# Nanobody variants against a Streptomyces TIR domain-containing protein

The starting design was a 124-residue nanobody (VHH) that sat with all three CDR loops against a helix and neighboring strands of its target, a TIR domain-containing protein from Streptomyces. All structures and binding outcomes here were predicted by computation, and none was measured.

Target sequence: MKYFVSYARRDNSPEHLQEISSFLGQTGRVYIDDLEIHDHGADRVRIVVDALAEADVFIAVQSRNYLSTEWTKWELAKALHDKIEVMALLPNWEFARWGTRQWPWPVNYVHARAISAPSMQPTLP

Starting design: EVQLVESGGGLVQPGGSLRLSCAASGFTIEFSFVSWVRQAPGKGLEWIGRIDFLGGINYNPSLKSLVTISRDNSKNTLYLQMNSLRAEDTATYYCAKHGGYEASTPGIEGIAYWGQGTTVTVSS

A model of the two together, with the target as the first chain:
Amino acid sequence: MKYFVSYARRDNSPEHLQEISSFLGQTGRVYIDDLEIHDHGADRVRIVVDALAEADVFIAVQSRNYLSTEWTKWELAKALHDKIEVMALLPNWEFARWGTRQWPWPVNYVHARAISAPSMQPTLP
Amino acid sequence: EVQLVESGGGLVQPGGSLRLSCAASGFTIEFSFVSWVRQAPGKGLEWIGRIDFLGGINYNPSLKSLVTISRDNSKNTLYLQMNSLRAEDTATYYCAKHGGYEASTPGIEGIAYWGQGTTVTVSS
Repeated sequence: MKYFVSYARRDNSPEHLQEISSFLGQTGRVYIDDLEIHDHGADRVRIVVDALAEADVFIAVQSRNYLSTEWTKWELAKALHDKIEVMALLPNWEFARWGTRQWPWPVNYVHARAISAPSMQPTLP
Repeated sequence: EVQLVESGGGLVQPGGSLRLSCAASGFTIEFSFVSWVRQAPGKGLEWIGRIDFLGGINYNPSLKSLVTISRDNSKNTLYLQMNSLRAEDTATYYCAKHGGYEASTPGIEGIAYWGQGTTVTVSS
């Protein structure tokens, strides 16, 4: 089982990311981008696209700011467009499947922009 | 509320087979870590195995050849198939839901909710 973990960086310390990696690692291989070694100037969009293509399950880490960045929104929309199994990991270490009552976000908030990556330049709030 | 109700226990002859059931309510077995655990009279808890939220199964290595865990997601029910039963398999068998950070860890760590148990007696 191969997991792609999507998360808001500002909500998830390296220590917490390691906890998530250990938790999921009991049942599969875990991709967490901030725990990977990247070369300077690496094409981050290409890296994410390649990692998603190998993933069996997409894990959205529930946090205050998960839907506050274009990157997490794009990752989620891409996973949904590509029909990857999408689950949220909740703060209590439980799971919620996309489209169920336990899913923590509005489903109409997620944009279907899976073929277009967000700009690297910050957008005004 | 989380509830687990085991059934299917009883008296069985040595060499026999038995299937235990665990009906869950208040949570979805398909998206959870759920274990079977047993306790022989006068003994400690012995973890049998666990099914994970993706359907992967992990067994106690000492019991792996004797048991099979399965689930029916449409009935929200977990099963334990036991074969070639012996007197030492006499125990109370529990179904248990994991929770919290340790929920993914094999064994009895991370168990948050217990069923009432069902008793299996292996005797001539």

Residues are numbered sequentially along each chain, not by an antibody scheme. In CDR1, E30 formed a salt bridge with target R97, and F31 rested on target M87 and R97. In CDR2, D52 lay against target T27, F53 covered target Y3, M87 and F95, and L54 met target M1, Y3 and V57. In CDR3, K97 paired with target E94, and Y101 lay against target E19 and W93. Binder S104 hydrogen-bonded to the backbone of target F23 and contacted both F23 and Q26.

1. F53S in CDR2 was predicted to be deleterious relative to the starting design. The phenylalanine had covered a hydrophobic patch formed by Y3, M87 and F95 on the target's strands, and the mutant could not be placed reliably. A small polar serine was probably unable to bury that patch.

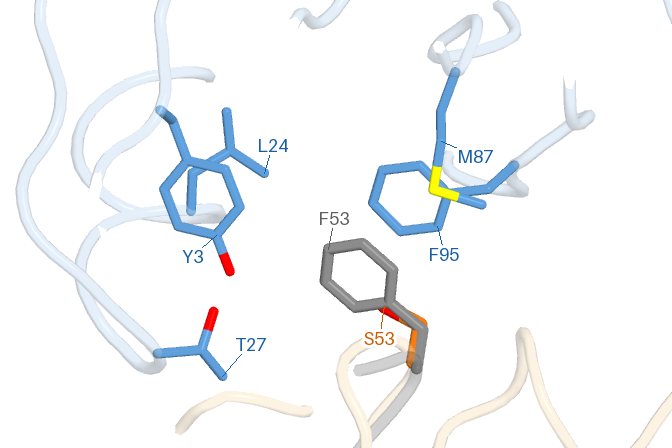
Close-up of F53S overlaid on the earlier design's pose, with the old side chain in gray, the new one in orange, and target Y3, M87 and F95 in blue. Each close-up shows one of several predicted models, with close polar atoms joined by dashes; the description keeps to bonds found in a majority of the models.

2. F33N in CDR1 was disfavored by the calculation, so the starting design was retained. F33 had only grazed target F23, T27 and F95, yet with asparagine the model found no dependable binding position. The ring may have helped shield this largely nonpolar surface or supported the binder's own loops.

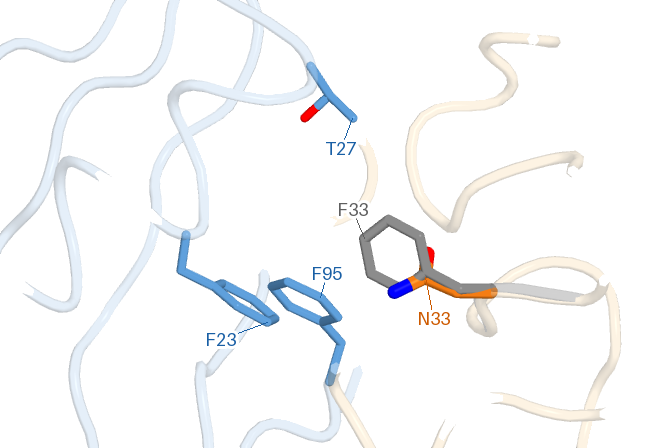
F33N overlaid on the earlier design's pose, with target F23, T27 and F95.

3. T105K in CDR3 was predicted to be beneficial, and this mutant became the best design so far. The threonine had made no consistent contact with the target, whereas the longer lysine just reached Q26 on the target helix. Its flexible, charged side chain may have suited that polar edge, although so light a contact explained little.

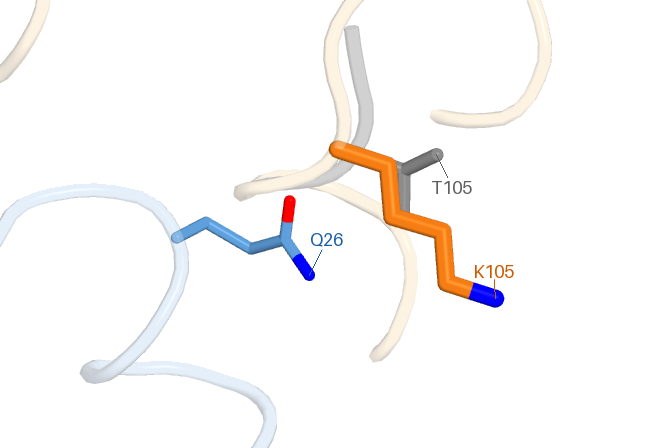
T105K shown beside target Q26.

4. The calculation disfavored K105S, and lysine was kept. In place of a complex in which K105 brushed target Q26, the mutant gave no trustworthy arrangement. Serine and threonine, both short and uncharged, had now each trailed lysine, suggesting that reach or positive charge mattered here.

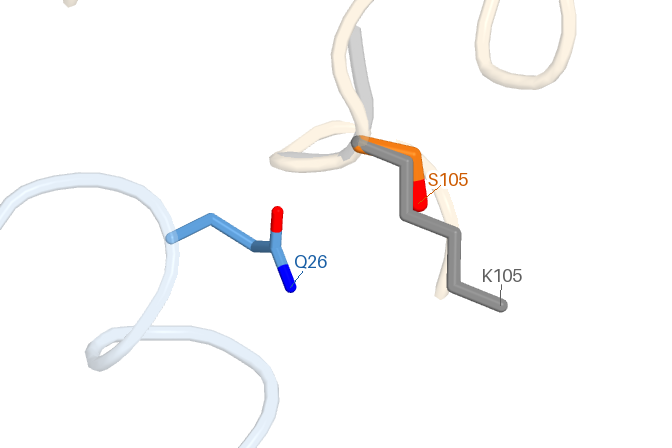
K105S shown beside target Q26.

5. Y101G and S104L, made together in CDR3, were predicted to be strongly deleterious. Glycine removed the ring that had lain against target E19 and W93, while leucine put a bulky group with no hydroxyl where serine had bonded to the backbone of target F23. The mutant's position on the target was uncertain, and either substitution or both could have been responsible.

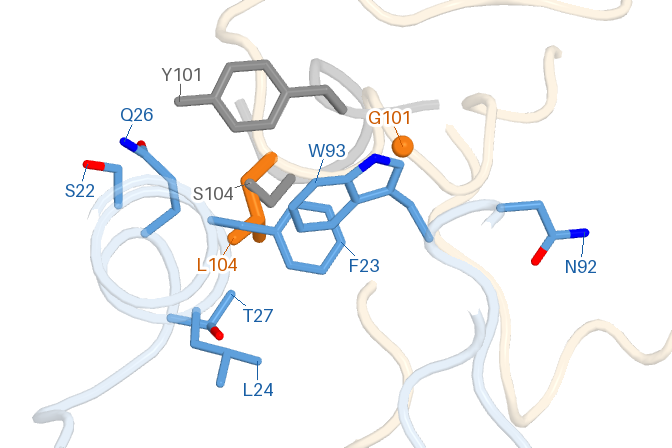
Y101G and S104L overlaid on the earlier design's pose, with target F23, Q26, N92 and W93.

6. Y101R was favored by the calculation and was carried forward alongside T105K. The tyrosine had rested against target E19 and W93 without offsetting the glutamate's charge. Arginine kept the contact with W93 and added a salt bridge to E19. The likely advantage was that one side chain could both lie along an aromatic ring and pair with the neighboring acid.

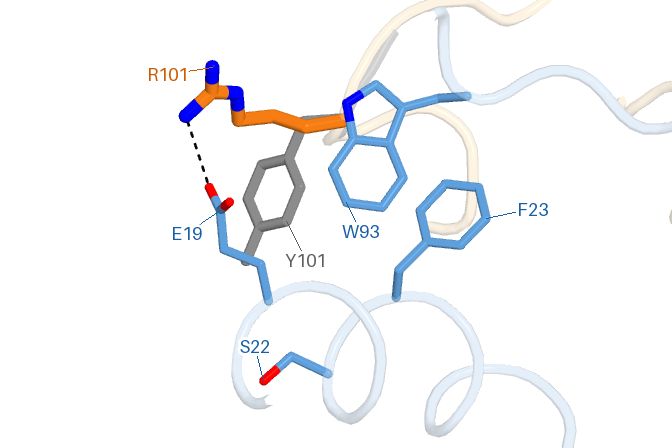
Y101R among target E19, S22, F23 and W93.

7. K97R in the binder's CDR3 was strongly disfavored. Both lysine and arginine formed a salt bridge with target E94, so the contacts did not explain the difference. The broader guanidinium group may have fitted poorly at the base of the loop. Conserving the charge was not enough, and K97 stayed.

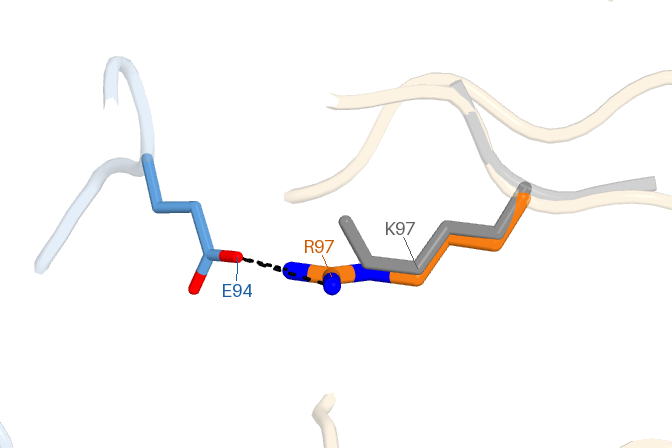
Binder substitution K97R beside target E94.

8. G100W in CDR3 was predicted to be highly deleterious. The glycine had skimmed target F23, N92 and W93, and the tryptophan mutant had no well-defined placement. With the loop running so near the target, there was probably no room for a large ring.

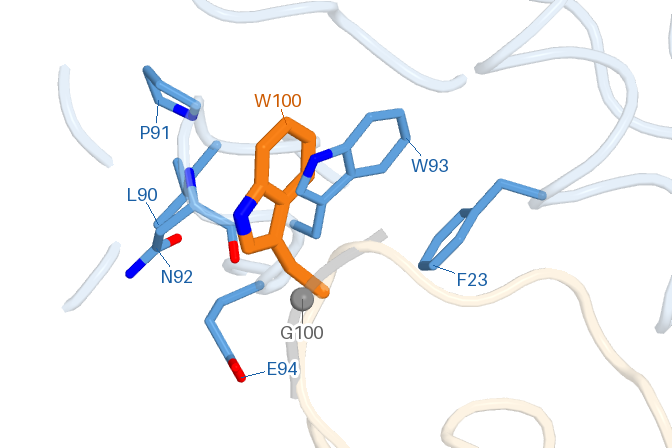
G100W overlaid on the earlier design's pose, with target F23, N92, W93 and E94.

9. R101K was predicted to be neutral, leaving arginine in the best design so far. Lysine reproduced both the salt bridge with target E19 and the contact with target W93. This suggested that a positive charge on a long side chain was the useful feature, and that position 101, unlike binder position 97, accepted either basic residue.

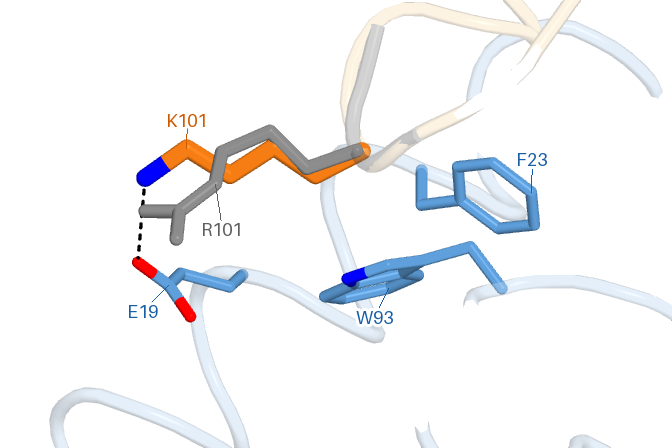
R101K with target E19, F23 and W93.

10. The CDR3 pair G100A and S104I was heavily disfavored, and no reliable complex emerged. Alanine added a methyl group where glycine had passed close to target F23, N92 and W93. Isoleucine replaced the small hydrogen-bonding serine beside target F23 and Q26 with a branched hydrocarbon. Crowding was plausible at either site, but the two effects could not be separated.

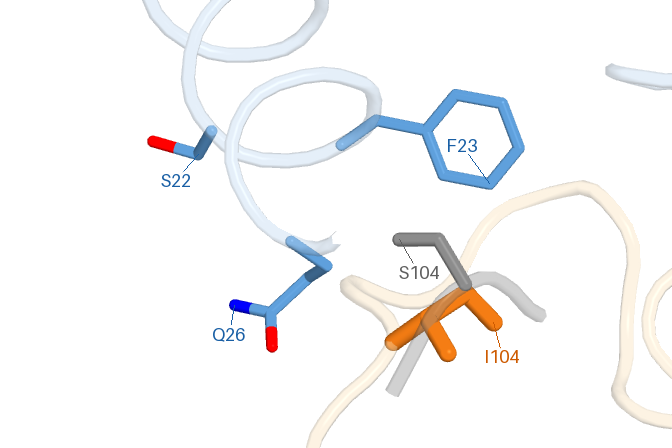
The S104I substitution with target S22, F23 and Q26.

11. The calculation strongly disfavored G100K. Glycine's light contacts with target F23, N92 and W93 gave way to a mutant that could not be positioned with confidence. Lysine is flexible and might have paired with nearby target E94, yet it too fell far behind, pointing to a need for little bulk or for a backbone shape peculiar to glycine.

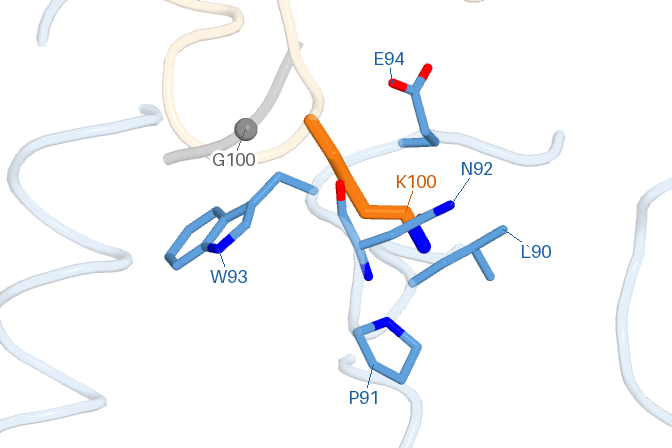
G100K overlaid on the earlier design's pose, with target N92, W93 and E94.

12. F31E in CDR1 was predicted to be strongly deleterious. In the best design so far, F31 had lain against target M87, F95 and R97. Glutamate lost F95, kept the other two, touched target A96, and hydrogen-bonded to target T100 and the R97 backbone. Elsewhere, binder E30 and F53 gained backbone hydrogen bonds with target R97, binder L54 traded target Y3 for E85, and binder D52 lost target T27. The new polar contacts apparently did not repay the loss of aromatic packing and the shift in CDR2.

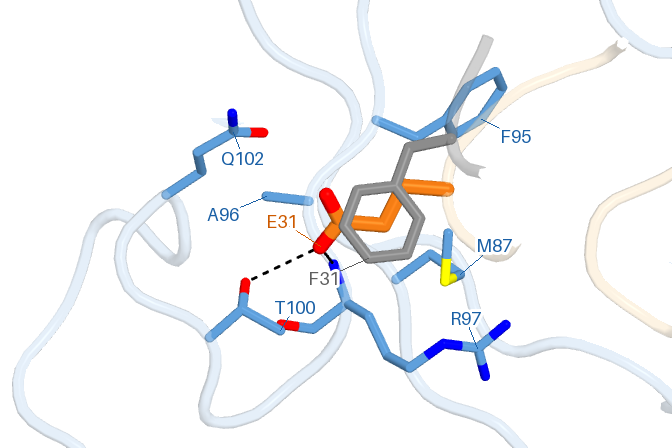
F31E with target M87, F95, A96, R97 and T100.

13. D52F and L54A, made together in CDR2, were favored, and both joined the best design so far. Phenylalanine kept the aspartate's contact with target T27 and also reached target M1. Alanine retained M1 but gave up the leucine's contacts with target Y3 and V57. Replacing a charge with a ring beside methionine may have outweighed that loss, although neither substitution was tested alone.

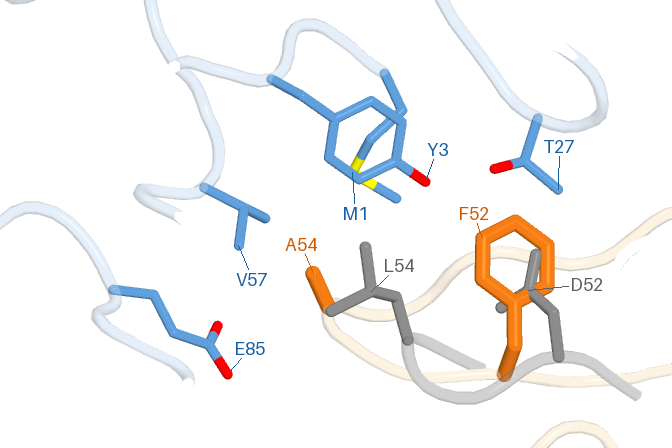
D52F and L54A with target M1, Y3, T27, V57 and E85.

14. G100Y was heavily disfavored by the calculation. Glycine had been in glancing contact with target F23, N92, W93 and E94, and the tyrosine mutant found no convincing fit. As with tryptophan and lysine, the side chain probably crowded the target or distorted CDR3.

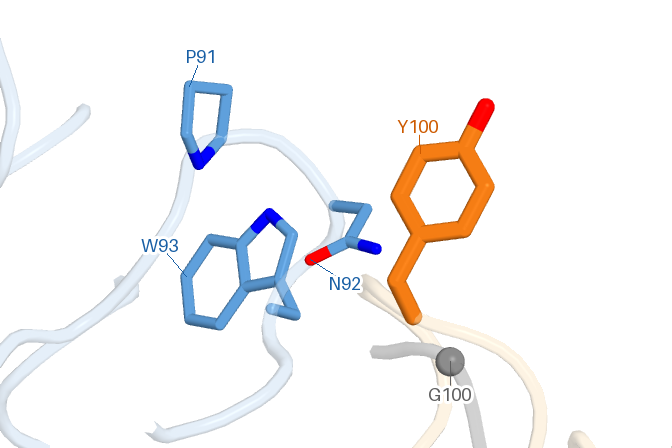
G100Y with target P91, N92 and W93.

15. R101V was predicted to be deleterious. Valine still touched target E19 and W93 but could not form arginine's salt bridge with E19. Taken with the tyrosine and lysine results, this supported the inference that charge pairing added something that packing alone did not.

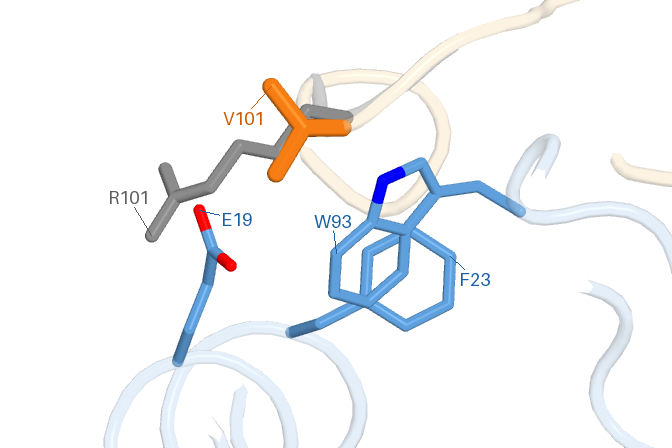
R101V with target E19, F23 and W93.

16. H98Y in CDR3 was strongly disfavored. Histidine and tyrosine each made only marginal contact with target E94, so the interface offered no explanation. The larger ring may have disturbed the way the loop folded against the rest of the nanobody.

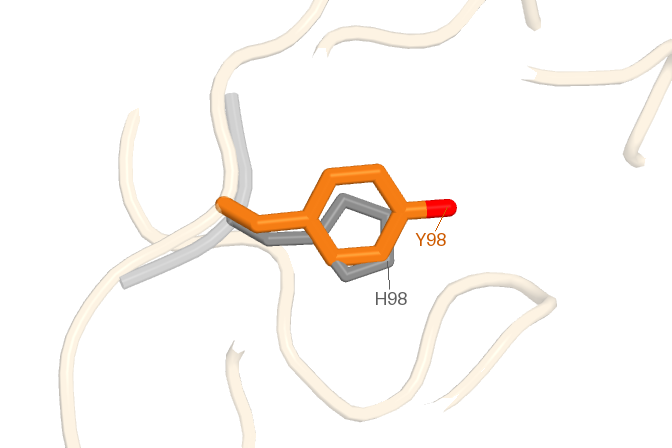
H98Y, with no target residue near enough to be drawn.

17. R50K in CDR2 was predicted to be highly deleterious. Arginine had lightly touched target Q26 and T27, whereas lysine held no consistent target contact, and binder A103 also lost its packing against target F23. That second change suggested that R50 helped hold CDR3 against the target helix.

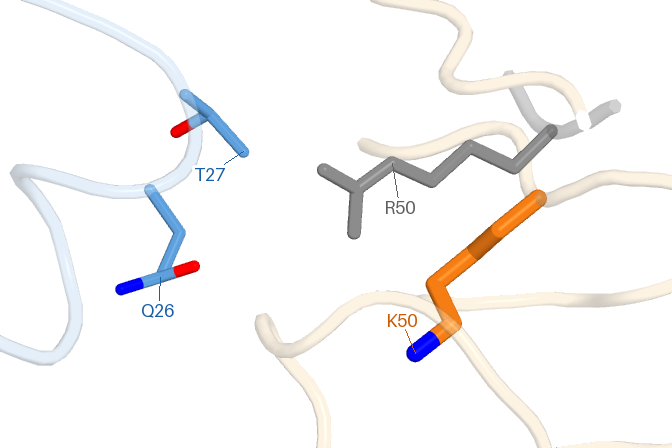
R50K with target Q26 and T27.

The best design overall was mutant 13, which carried D52F, L54A, Y101R and T105K. The calculation strongly favored it over the starting design, and its interface was predicted with moderate confidence.

Final design: EVQLVESGGGLVQPGGSLRLSCAASGFTIEFSFVSWVRQAPGKGLEWIGRIFFAGGINYNPSLKSLVTISRDNSKNTLYLQMNSLRAEDTATYYCAKHGGREASKPGIEGIAYWGQGTTVTVSS

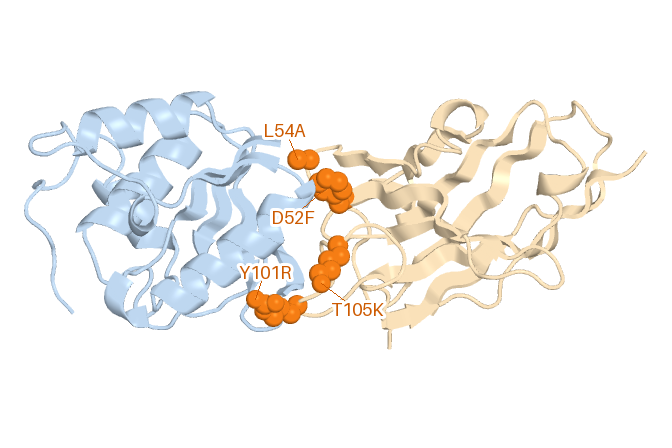
The whole final complex, with the target in pale blue, the binder in pale orange, and the side chains that differ from the start as orange spheres.

Against this target, the predictions favored aromatic residues in CDR1 and CDR2 over the nonpolar surface. Binder F31 and F53 shared target M87 and F95, and binder F33 met target F23 and T27. The polar or charged replacement tried at each was disfavored. Binder F52 and A54, beside target M1, were favored as a pair.

In CDR3, the predictions favored positive charges facing the target's glutamates: lysine at binder position 97 for E94, and arginine or lysine at 101 for E19 and the adjacent W93. Lysine was also preferred to serine or threonine at 105, beside target Q26.

The calculations argued against large side chains in place of binder G100, and against the seemingly conservative R50K, K97R and H98Y. Keeping the small, hydrogen-bonding S104 against target F23 looked prudent, although it was only ever changed alongside another residue. Binder E30 and A103 contacted target R97 and F23, respectively, but were never varied.